A phenylalanine stands out from a helix of the target, the Stage 0 sporulation protein A homolog from Pseudobacteroides, and the starting nanobody gathers aromatic side chains around it. Beside it stretches a hydrophobic surface with a charged rim.

Target sequence: MYSIILISNDNFGNSLKKELRKRKFKMFFSSKPKPGLDKAKTKRPDILIINYVFKGSFMLFDMIKEIRSDSTLKNSLVFILSENKDEFDKVLAIELGADEYMVKPVDINQILFKLKCLLRYKKNILH

Starting nanobody: QVQLVESGGGLVQAGGSLRLSCAASGFTSSRSFMGWYRQAPGKEREFVAAIRLSSGITYYADSVKGRFTISRDNAKNTVYLQMNSLKPEDTAVYYCAVYEPGTVSRRSMNFYWGQGTQVTVSS

The predicted pose of the binder on its target:
């Protein structure tokens, strides 16, 4: 059973949480980035989903950098849901270590499909 | 130590053109991007254009597509921003940036800024 922390403070996040529970994911939740990251370091989720509106793109980039430099989270999957359609911000987020970046509006089924693809890829990497 | 020197800003009438230059030194990663951000008074710094140094692939903000062109001269470690069909809304301080993303470990990222050059577009 894969575990997910969802960092989100909107109704789309609430709908997404409900759908992920139906798909047998173990769910953790936070409405704010910093408490969310603190919880993630304790719970060690397989996936972080970040559905949060930052004041600027650099706050998101700093969060991704923190995740990738943390010894407990550096290998977790990072899934970004953003209202920012700027293509370069997407490219930078991926270069920083996000595994997926989707621009809202987005269908929950598209999110579920991408999650399954990323988890299959992670499962197939042997160590 | 990455150092960035912008030039080419100034005052221009709407519909006019300017060319910005940014000379860079002190970085070595082929995965680096160079580009331009801008900041108008009372607004947050926003993306304008970028180019990946290894591939030459370019990116533009929607607000400048078709009017601005980013290019590079790898021999001089310099990027250029050709700004055509300028509008009063393009008035801002333009910052050159180098983005050196994480490599193997993704542990560190360095984003370096120039001092900025003022672009003022009068109507």
């Amino acid at each position: 059973m894969y575990s997910i922390i969802l960092i989100s403070n909107d109704n789309f996040g609430n709908s997404l949480k409900k759908e992920l529970r139906k798909r047998k994911f173990k769910m953790f939740f936070s409405s704010k980035p910093k408490p969310g990251l603190d919880k993630a370091k304790t719970k060690r989720p397989d996936i972080l989903i970040i559905n949060y509106v930052f004041k600027g793109s650099f706050m998101l980039f700093d969060m991704i950098k923190e995740i990738r430099s943390d010894s407990t989270l550096k290998n977790s999957l990072v899934f970004i849901l953003s209202e920012n359609k700027d293509e370069f911000d997407k490219v930078l987020a991926i270069e920083l270590g996000a595994d997926e970046y989707m621009v809202k509006p987005v269908d929950i089924n598209q999110i579920l499909f991408k999650l399954k693809c990323l988890l299959r890829y992670k499962k197939n990497i042997l160590h | 130590q990455v150092q960035l020197v912008e030039s080419g800003g100034g005052l221009v009438q709407a519909g006019g053109s300017l060319r910005l230059s940014c000379a860079a030194s002190g970085f070595t990663s082929s995965r680096s991007f160079m580009g331009w951000y801008r900041q108008a008074p009372g607004k947050e710094r926003e993306f304008v254009a970028a180019i990946r140094l290894s591939s030459g692939i370019t990116y533009y903000a929607d607000s400048v597509k078709g009017r601005f062109t980013i290019s590079r001269d790898n021999a001089k470690n310099t990027v250029y921003l050709q700004m055509n069909s300028l509008k009063p809304e393009d008035t801002a301080v333009y910052y050159c940036a180098v983005y050196e993303p994480g490599t193997v470990s993704r542990r560190s990222m360095n984003f370096y800024w120039g001092q900025g050059t003022q672009v003022t577009v009068s109507s």

All structures and binding outcomes here are computed predictions, and none comes from an experiment. Numbering runs sequentially along each chain and follows no antibody scheme.

The phenylalanine is target Phe88, surrounded by the binder's Phe33 in CDR1, Phe47 in the framework, and Ala50 and Tyr59 in CDR2. Target Phe58 meets binder Tyr37, Phe111 and Trp113. CDR3 covers target Leu92 and Leu96, while binder Arg31 and Arg52 form salt bridges with target Glu95. Each round mutates the current lead, initially this design.

## Round 1: Y59R/F111L

With Y59R in CDR2 and F111L in CDR3, predicted affinity is far lower. In the lead, Tyr59 lies against target Glu87, Phe88 and Val91, and Phe111 against target Phe58 and Leu92. The variant cannot be placed reliably. Losing two rings from largely nonpolar surfaces is a plausible cause, though their shares cannot be separated.

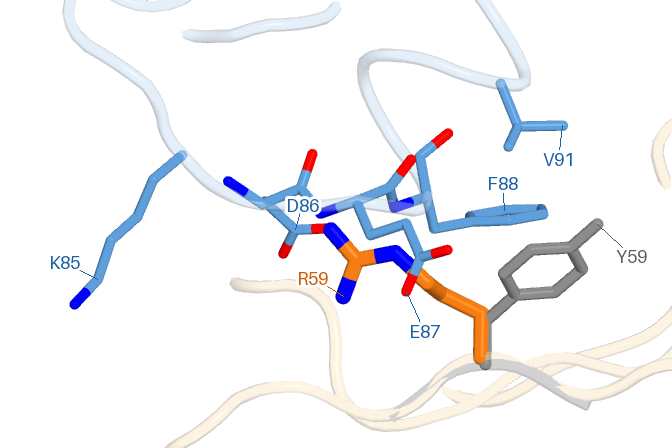
Y59R overlaid on the earlier pose near target Glu87, Phe88 and Val91, with the old side chain gray, the new one orange and target residues blue. Dashes in these pictures mark polar contacts in a single prediction; the description keeps to bonds found in a majority of the models.

## Round 2: M109L/F111W

The CDR3 pair M109L/F111W ranks about level with the lead and is not kept. Trp111 retains target Phe58 and trades Leu92 for Phe61, Lys65 and Leu96. Leu109, however, loses methionine's contact with target Leu96 and the backbone hydrogen bond to Lys65. Gain and loss may cancel.

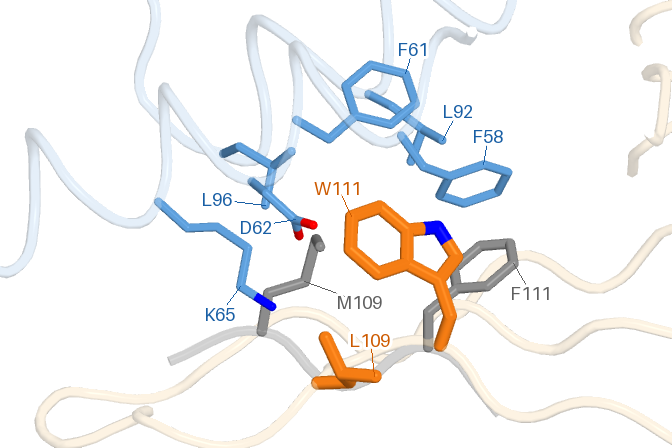
M109L and F111W among target Phe58, Phe61, Lys65, Leu92 and Leu96.

## Round 3: F33Y/M109L

F33Y/M109L is predicted to be harmless but no improvement, so the lead stands. Tyr33 keeps target Phe88 and Val91, leaves Leu92 and hydrogen-bonds to Glu95, while Leu109 touches target Leu96 without the bond to Lys65. Binder Arg31 and Arg52 lose their salt bridges, perhaps offsetting the new hydrogen bond.

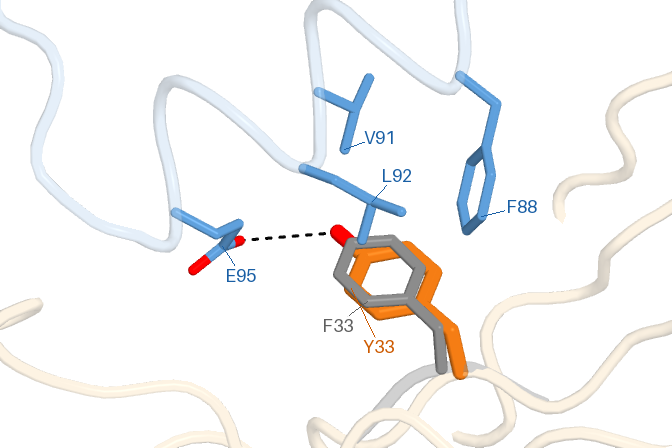
F33Y beside target Phe88, Val91, Leu92 and Glu95.

## Round 4: Y99I

Y99I, in CDR3, comes out ahead in the prediction and becomes the current lead. Where tyrosine touches target Leu92 and Leu96, isoleucine touches Phe88 and Leu92. The pose shifts, bringing binder Arg107 against target Leu96 and Gly97, and binder Met109 against target Leu92. A wholly nonpolar side chain seems to suit this hydrophobic patch better.

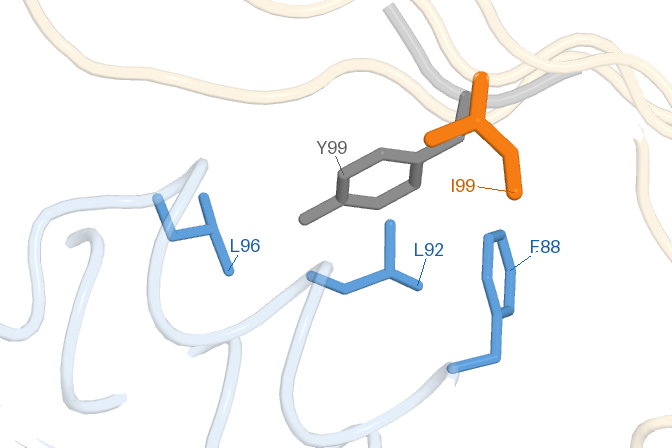
Y99I with target Phe88, Leu92 and Leu96.

## Round 5: P101R

P101R leaves predicted affinity essentially unchanged and is set aside. At this CDR3 position, proline and arginine alike only graze target Glu95, so the added charge finds no firm partner. Some contacts elsewhere lapse, including binder Arg31's salt bridge, at no evident cost.

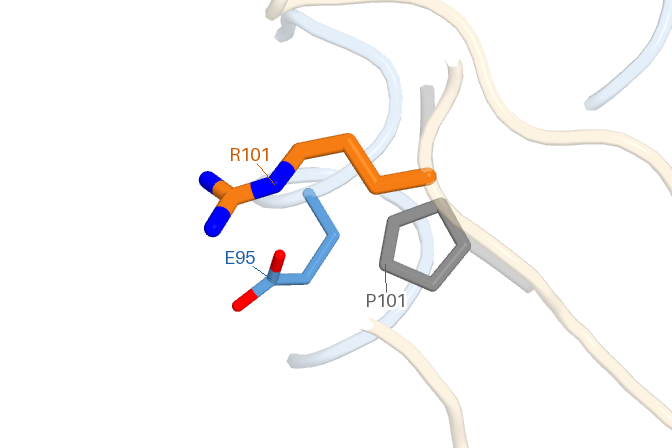
P101R near target Glu95.

## Round 6: L53I/R107G

L53I/R107G ranks alongside the current lead, which stays. Neither residue at CDR2 position 53 engages the target steadily. Gly107 gives up arginine's hydrogen bond to the target Ile94 backbone and its packing against Leu96 and Gly97. Neighbouring binder Arg106 may compensate by forming a salt bridge with target Asp99.

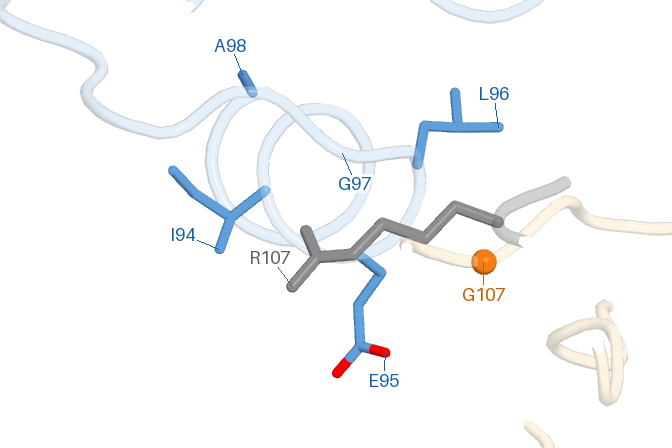
R107G along target Ile94, Leu96 and Gly97.

## Round 7: F33Y/M109L

Tried on the Ile99 background, F33Y/M109L is predicted to stabilize the complex, and both mutations are carried forward. Tyr33 again exchanges contact with target Leu92 for a hydrogen bond to Glu95, and binder Arg52 loses its salt bridge. This time Leu109 preserves methionine's packing against target Leu92, Glu95 and Leu96. Only Y99I distinguishes this variant from that of round 3, so the shifted pose probably accommodates the pair better.

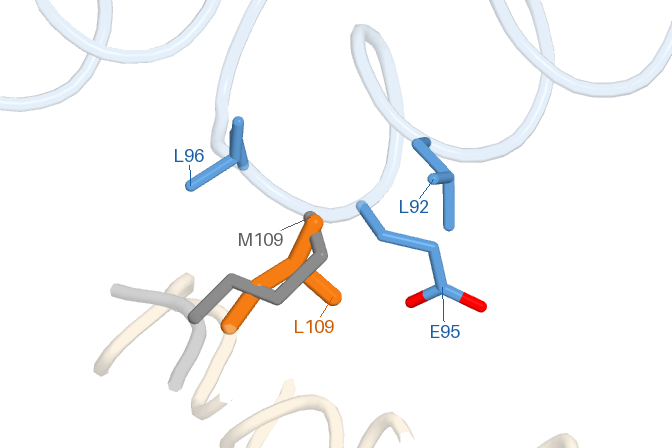
M109L against target Leu92, Glu95 and Leu96.

## Round 8: Y59N

Y59N falls far behind in the prediction. No dependable pose emerges once the tyrosine covering target Glu87, Phe88 and Val91 is gone. Asparagine is presumably too short and polar to replace that broad face, and this single mutation suggests that losing Tyr59 also mattered in round 1.

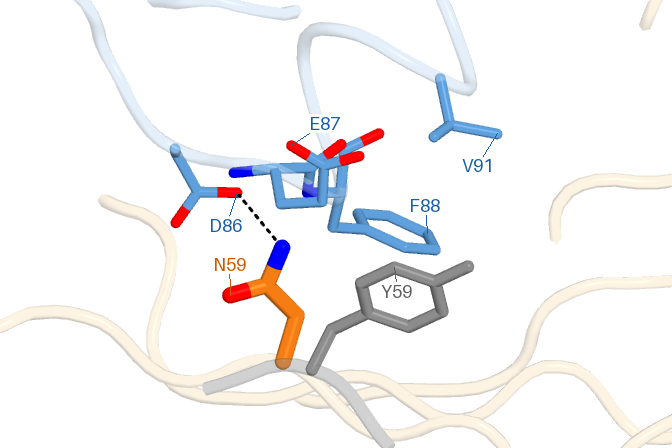
Y59N near target Asp86, Glu87, Phe88 and Val91.

## Round 9: I99F/F111W

Predicted affinity is higher with I99F/F111W, which becomes the current lead. Phe99 keeps target Phe88 and Leu92 and also reaches Phe58, spanning the two aromatic patches. Trp111 holds target Phe58 and exchanges Leu92 for Phe61 and Leu96. The larger rings appear to fill the hydrophobic surface more completely, although neither can be credited alone.

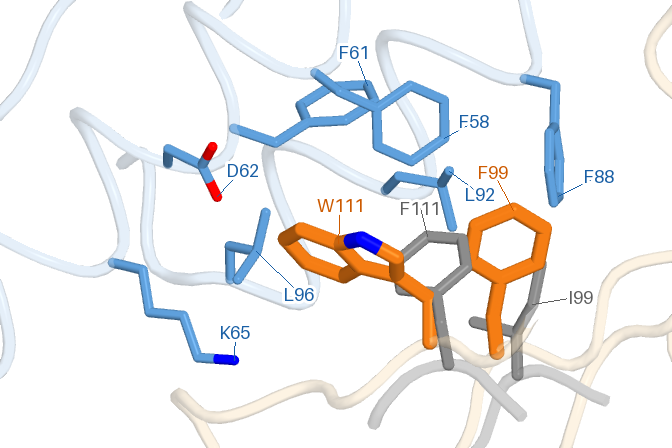
I99F and F111W among target Phe58, Phe61, Phe88, Leu92 and Leu96.

## Round 10: F99Y/R106G

F99Y/R106G is predicted to destabilize the complex severely. Tyr99 retains target Leu92 but loses Phe58 and Phe88. Together with round 4, this suggests that a hydroxyl fits poorly here. Position 106 has no steady contact before or after, but glycine could loosen CDR3, and binder Arg107 does lose its hydrogen bond to the target Lys74 backbone.

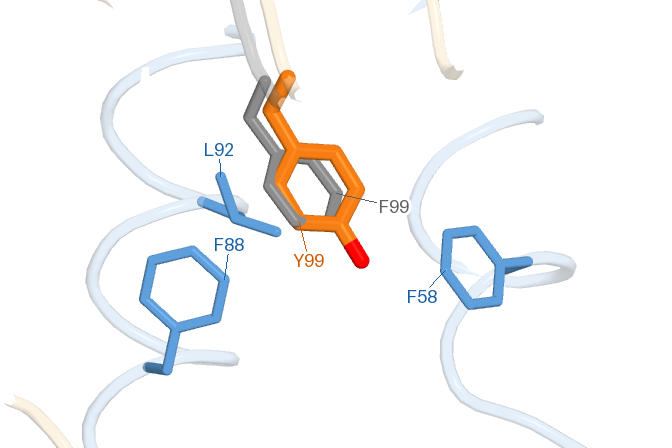
F99Y with target Phe58, Phe88 and Leu92.

## Round 11: P101R/W111F

P101R/W111F ranks lower than the current lead. Arg101 now forms a salt bridge with target Glu95, and Phe111 keeps tryptophan's partners while adding target Lys65. The cost may lie elsewhere: binder Leu109 loses target Leu92 and its backbone bond to Lys65, and framework Glu44 leaves target Lys55.

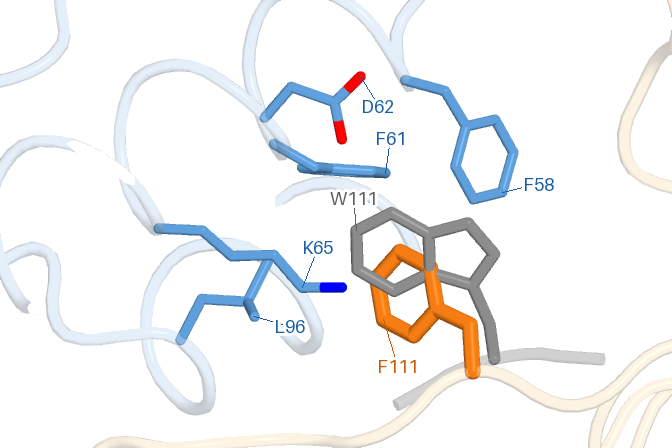
W111F beside target Phe58, Phe61, Lys65 and Leu96.

## Round 12: P101K/W111F

P101K/W111F is predicted to be harmful. Unlike proline, Lys101 engages target Glu95 closely, with a salt bridge and a hydrogen bond to its backbone. Yet Phe111 loses target Phe61, and binder Leu109 and Asn110 lose their hydrogen bonds to target Lys65. An ion pair at the rim apparently cannot make up for the smaller ring and disturbed loop.

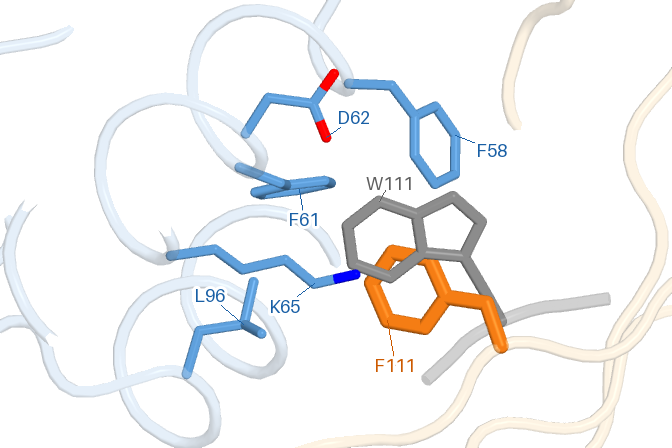
W111F with target Phe58, Phe61, Asp62, Lys65 and Leu96.

## Round 13: R107I/S108T

The CDR3 pair R107I/S108T comes out behind in the prediction. In the lead, Arg107 forms a salt bridge with target Asp99, bonds to the Lys74 backbone and rests against Gly97 and the like-charged Arg68. Ile107 has no lasting contact, and Thr108 loses serine's faint touch on target Glu95. Arginine's lost reach and charge are the likelier explanation.

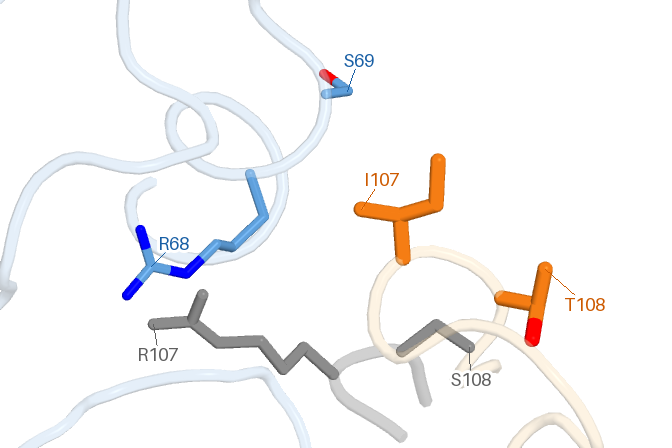
R107I and S108T near target Arg68 and Ser69, with the old binder overlaid on the new pose.

## Round 14: L109D

L109D lowers predicted affinity. Leucine lies against target Leu92, Glu95 and Leu96 and bonds through its backbone to Lys65, whereas aspartate merely brushes Lys65. The pose shifts, and binder Phe99 leaves target Phe58 and Phe88. A carboxylate is probably costly to bury beside two leucines and a glutamate.

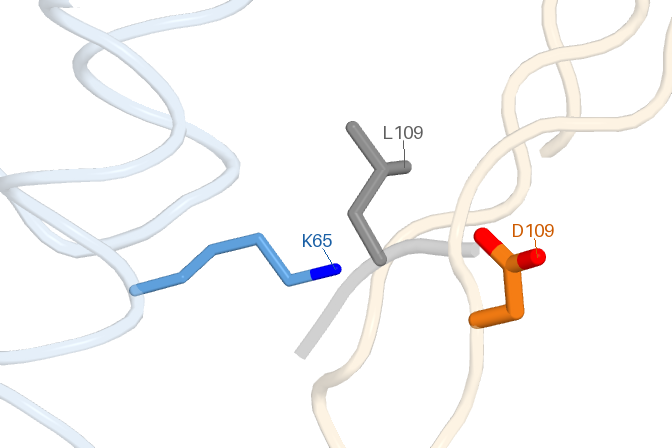
L109D near target Lys65, with the old binder overlaid on the new pose.

## Round 15: Y33N/F99M

Y33N/F99M ranks far lower. Asn33 still hydrogen-bonds to target Glu95 and touches Phe88, but loses the packing against Val91 and Glu95. Met99 keeps target Phe88 and Leu92 without reaching Phe58, and the CDR3 hydrogen bonds to target Lys65 disappear. Preserving the bond to Glu95 seems insufficient when both rings are removed.

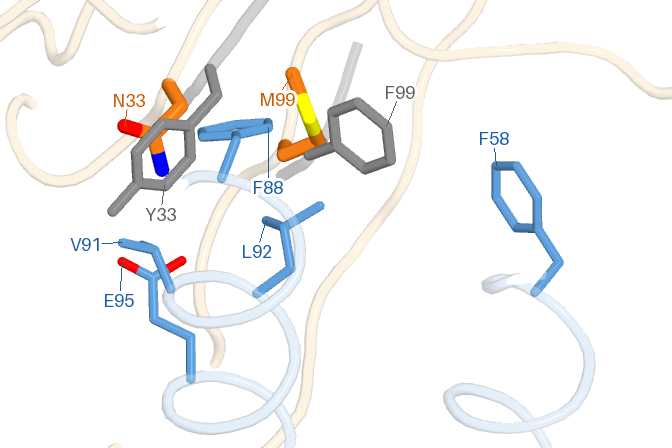
Y33N and F99M among target Phe58, Phe88, Val91, Leu92 and Glu95.

## Round 16: Y33L/F99I

Y33L/F99I is predicted to be very harmful. Without a trustworthy pose, the new contacts are unknown. Isoleucine at 99 served in earlier leads, albeit alongside Phe111, so suspicion falls more on Leu33, which offers neither a ring for target Phe88 nor a hydroxyl for Glu95.

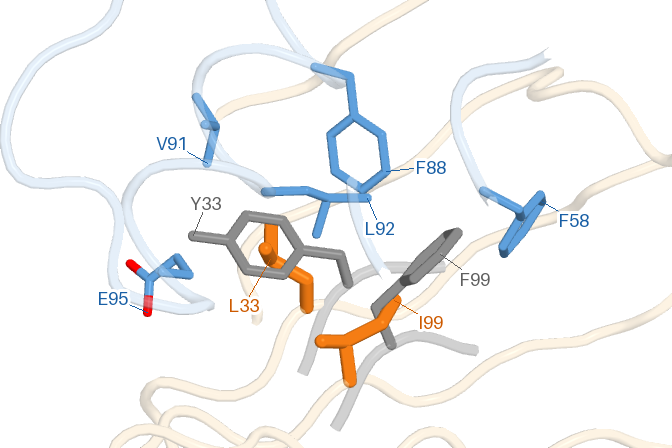
Y33L and F99I near target Phe58, Phe88, Val91, Leu92 and Glu95.

## Round 17: R106Q/L109W

With R106Q/L109W, the design ranks lower. Position 106 remains without a steady partner. Trp109 keeps target Lys65, Glu95 and Leu96 and adds a hydrogen bond to the Glu95 backbone, but loses Leu92. Binder Arg107 also loses its bond to target Lys74. The indole may be too bulky to sit as leucine does, though R106Q could contribute.

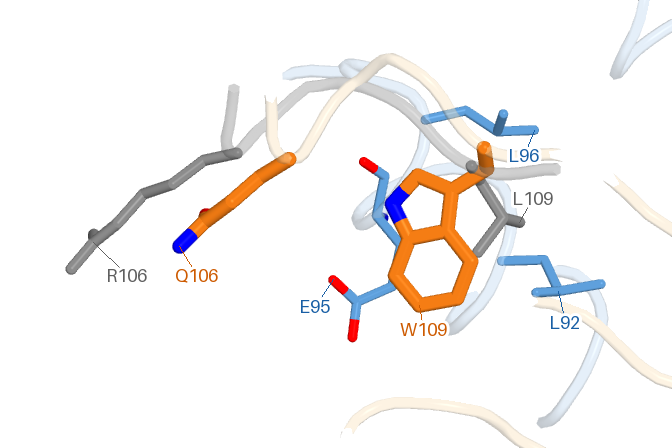
L109W and R106Q with target Leu92, Glu95 and Leu96.

## What the site favors

The best design is the lead from round 9. It carries F33Y/Y99F/M109L/F111W relative to the start, ranks far higher than that design, and has a confidently predicted interface.

Final nanobody: QVQLVESGGGLVQAGGSLRLSCAASGFTSSRSYMGWYRQAPGKEREFVAAIRLSSGITYYADSVKGRFTISRDNAKNTVYLQMNSLKPEDTAVYYCAVFEPGTVSRRSLNWYWGQGTQVTVSS

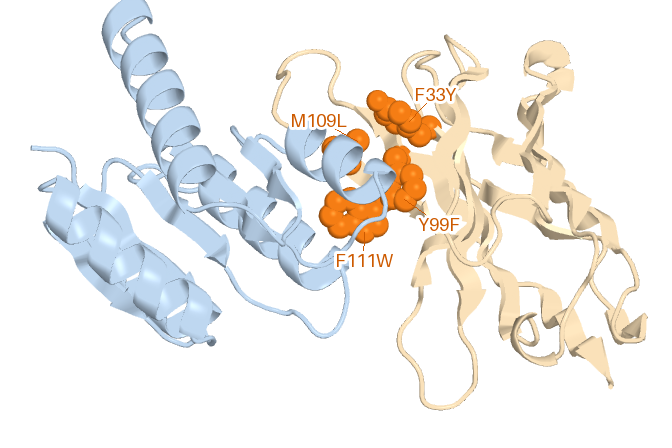
The whole final complex, with the target pale blue, the binder pale orange and side chains that differ from the start as orange spheres.

The predictions favor broad aromatic cover of the target's hydrophobic helices. Binder Tyr59 and Tyr33 lie over target Phe88 and Val91, with Tyr33 also bonding to target Glu95. Binder Phe99 links target Phe88 to Phe58, and binder Trp111 extends the cover to target Phe61 and Leu96. Framework Tyr37, Phe47 and Trp113 support this arrangement, though they are never varied.

At binder position 109, the predictions prefer a medium-sized nonpolar side chain that reaches target Leu92. At the rim, they favor keeping binder Arg107 paired with target Asp99 in the final pose, along with the CDR3 hydrogen bonds to target Lys65. They disfavor replacing the rings at binder positions 33 and 59, adding a hydroxyl at 99, placing an acid or probably a bulky ring at 109, and trading tryptophan at 111 for an extra salt bridge from 101.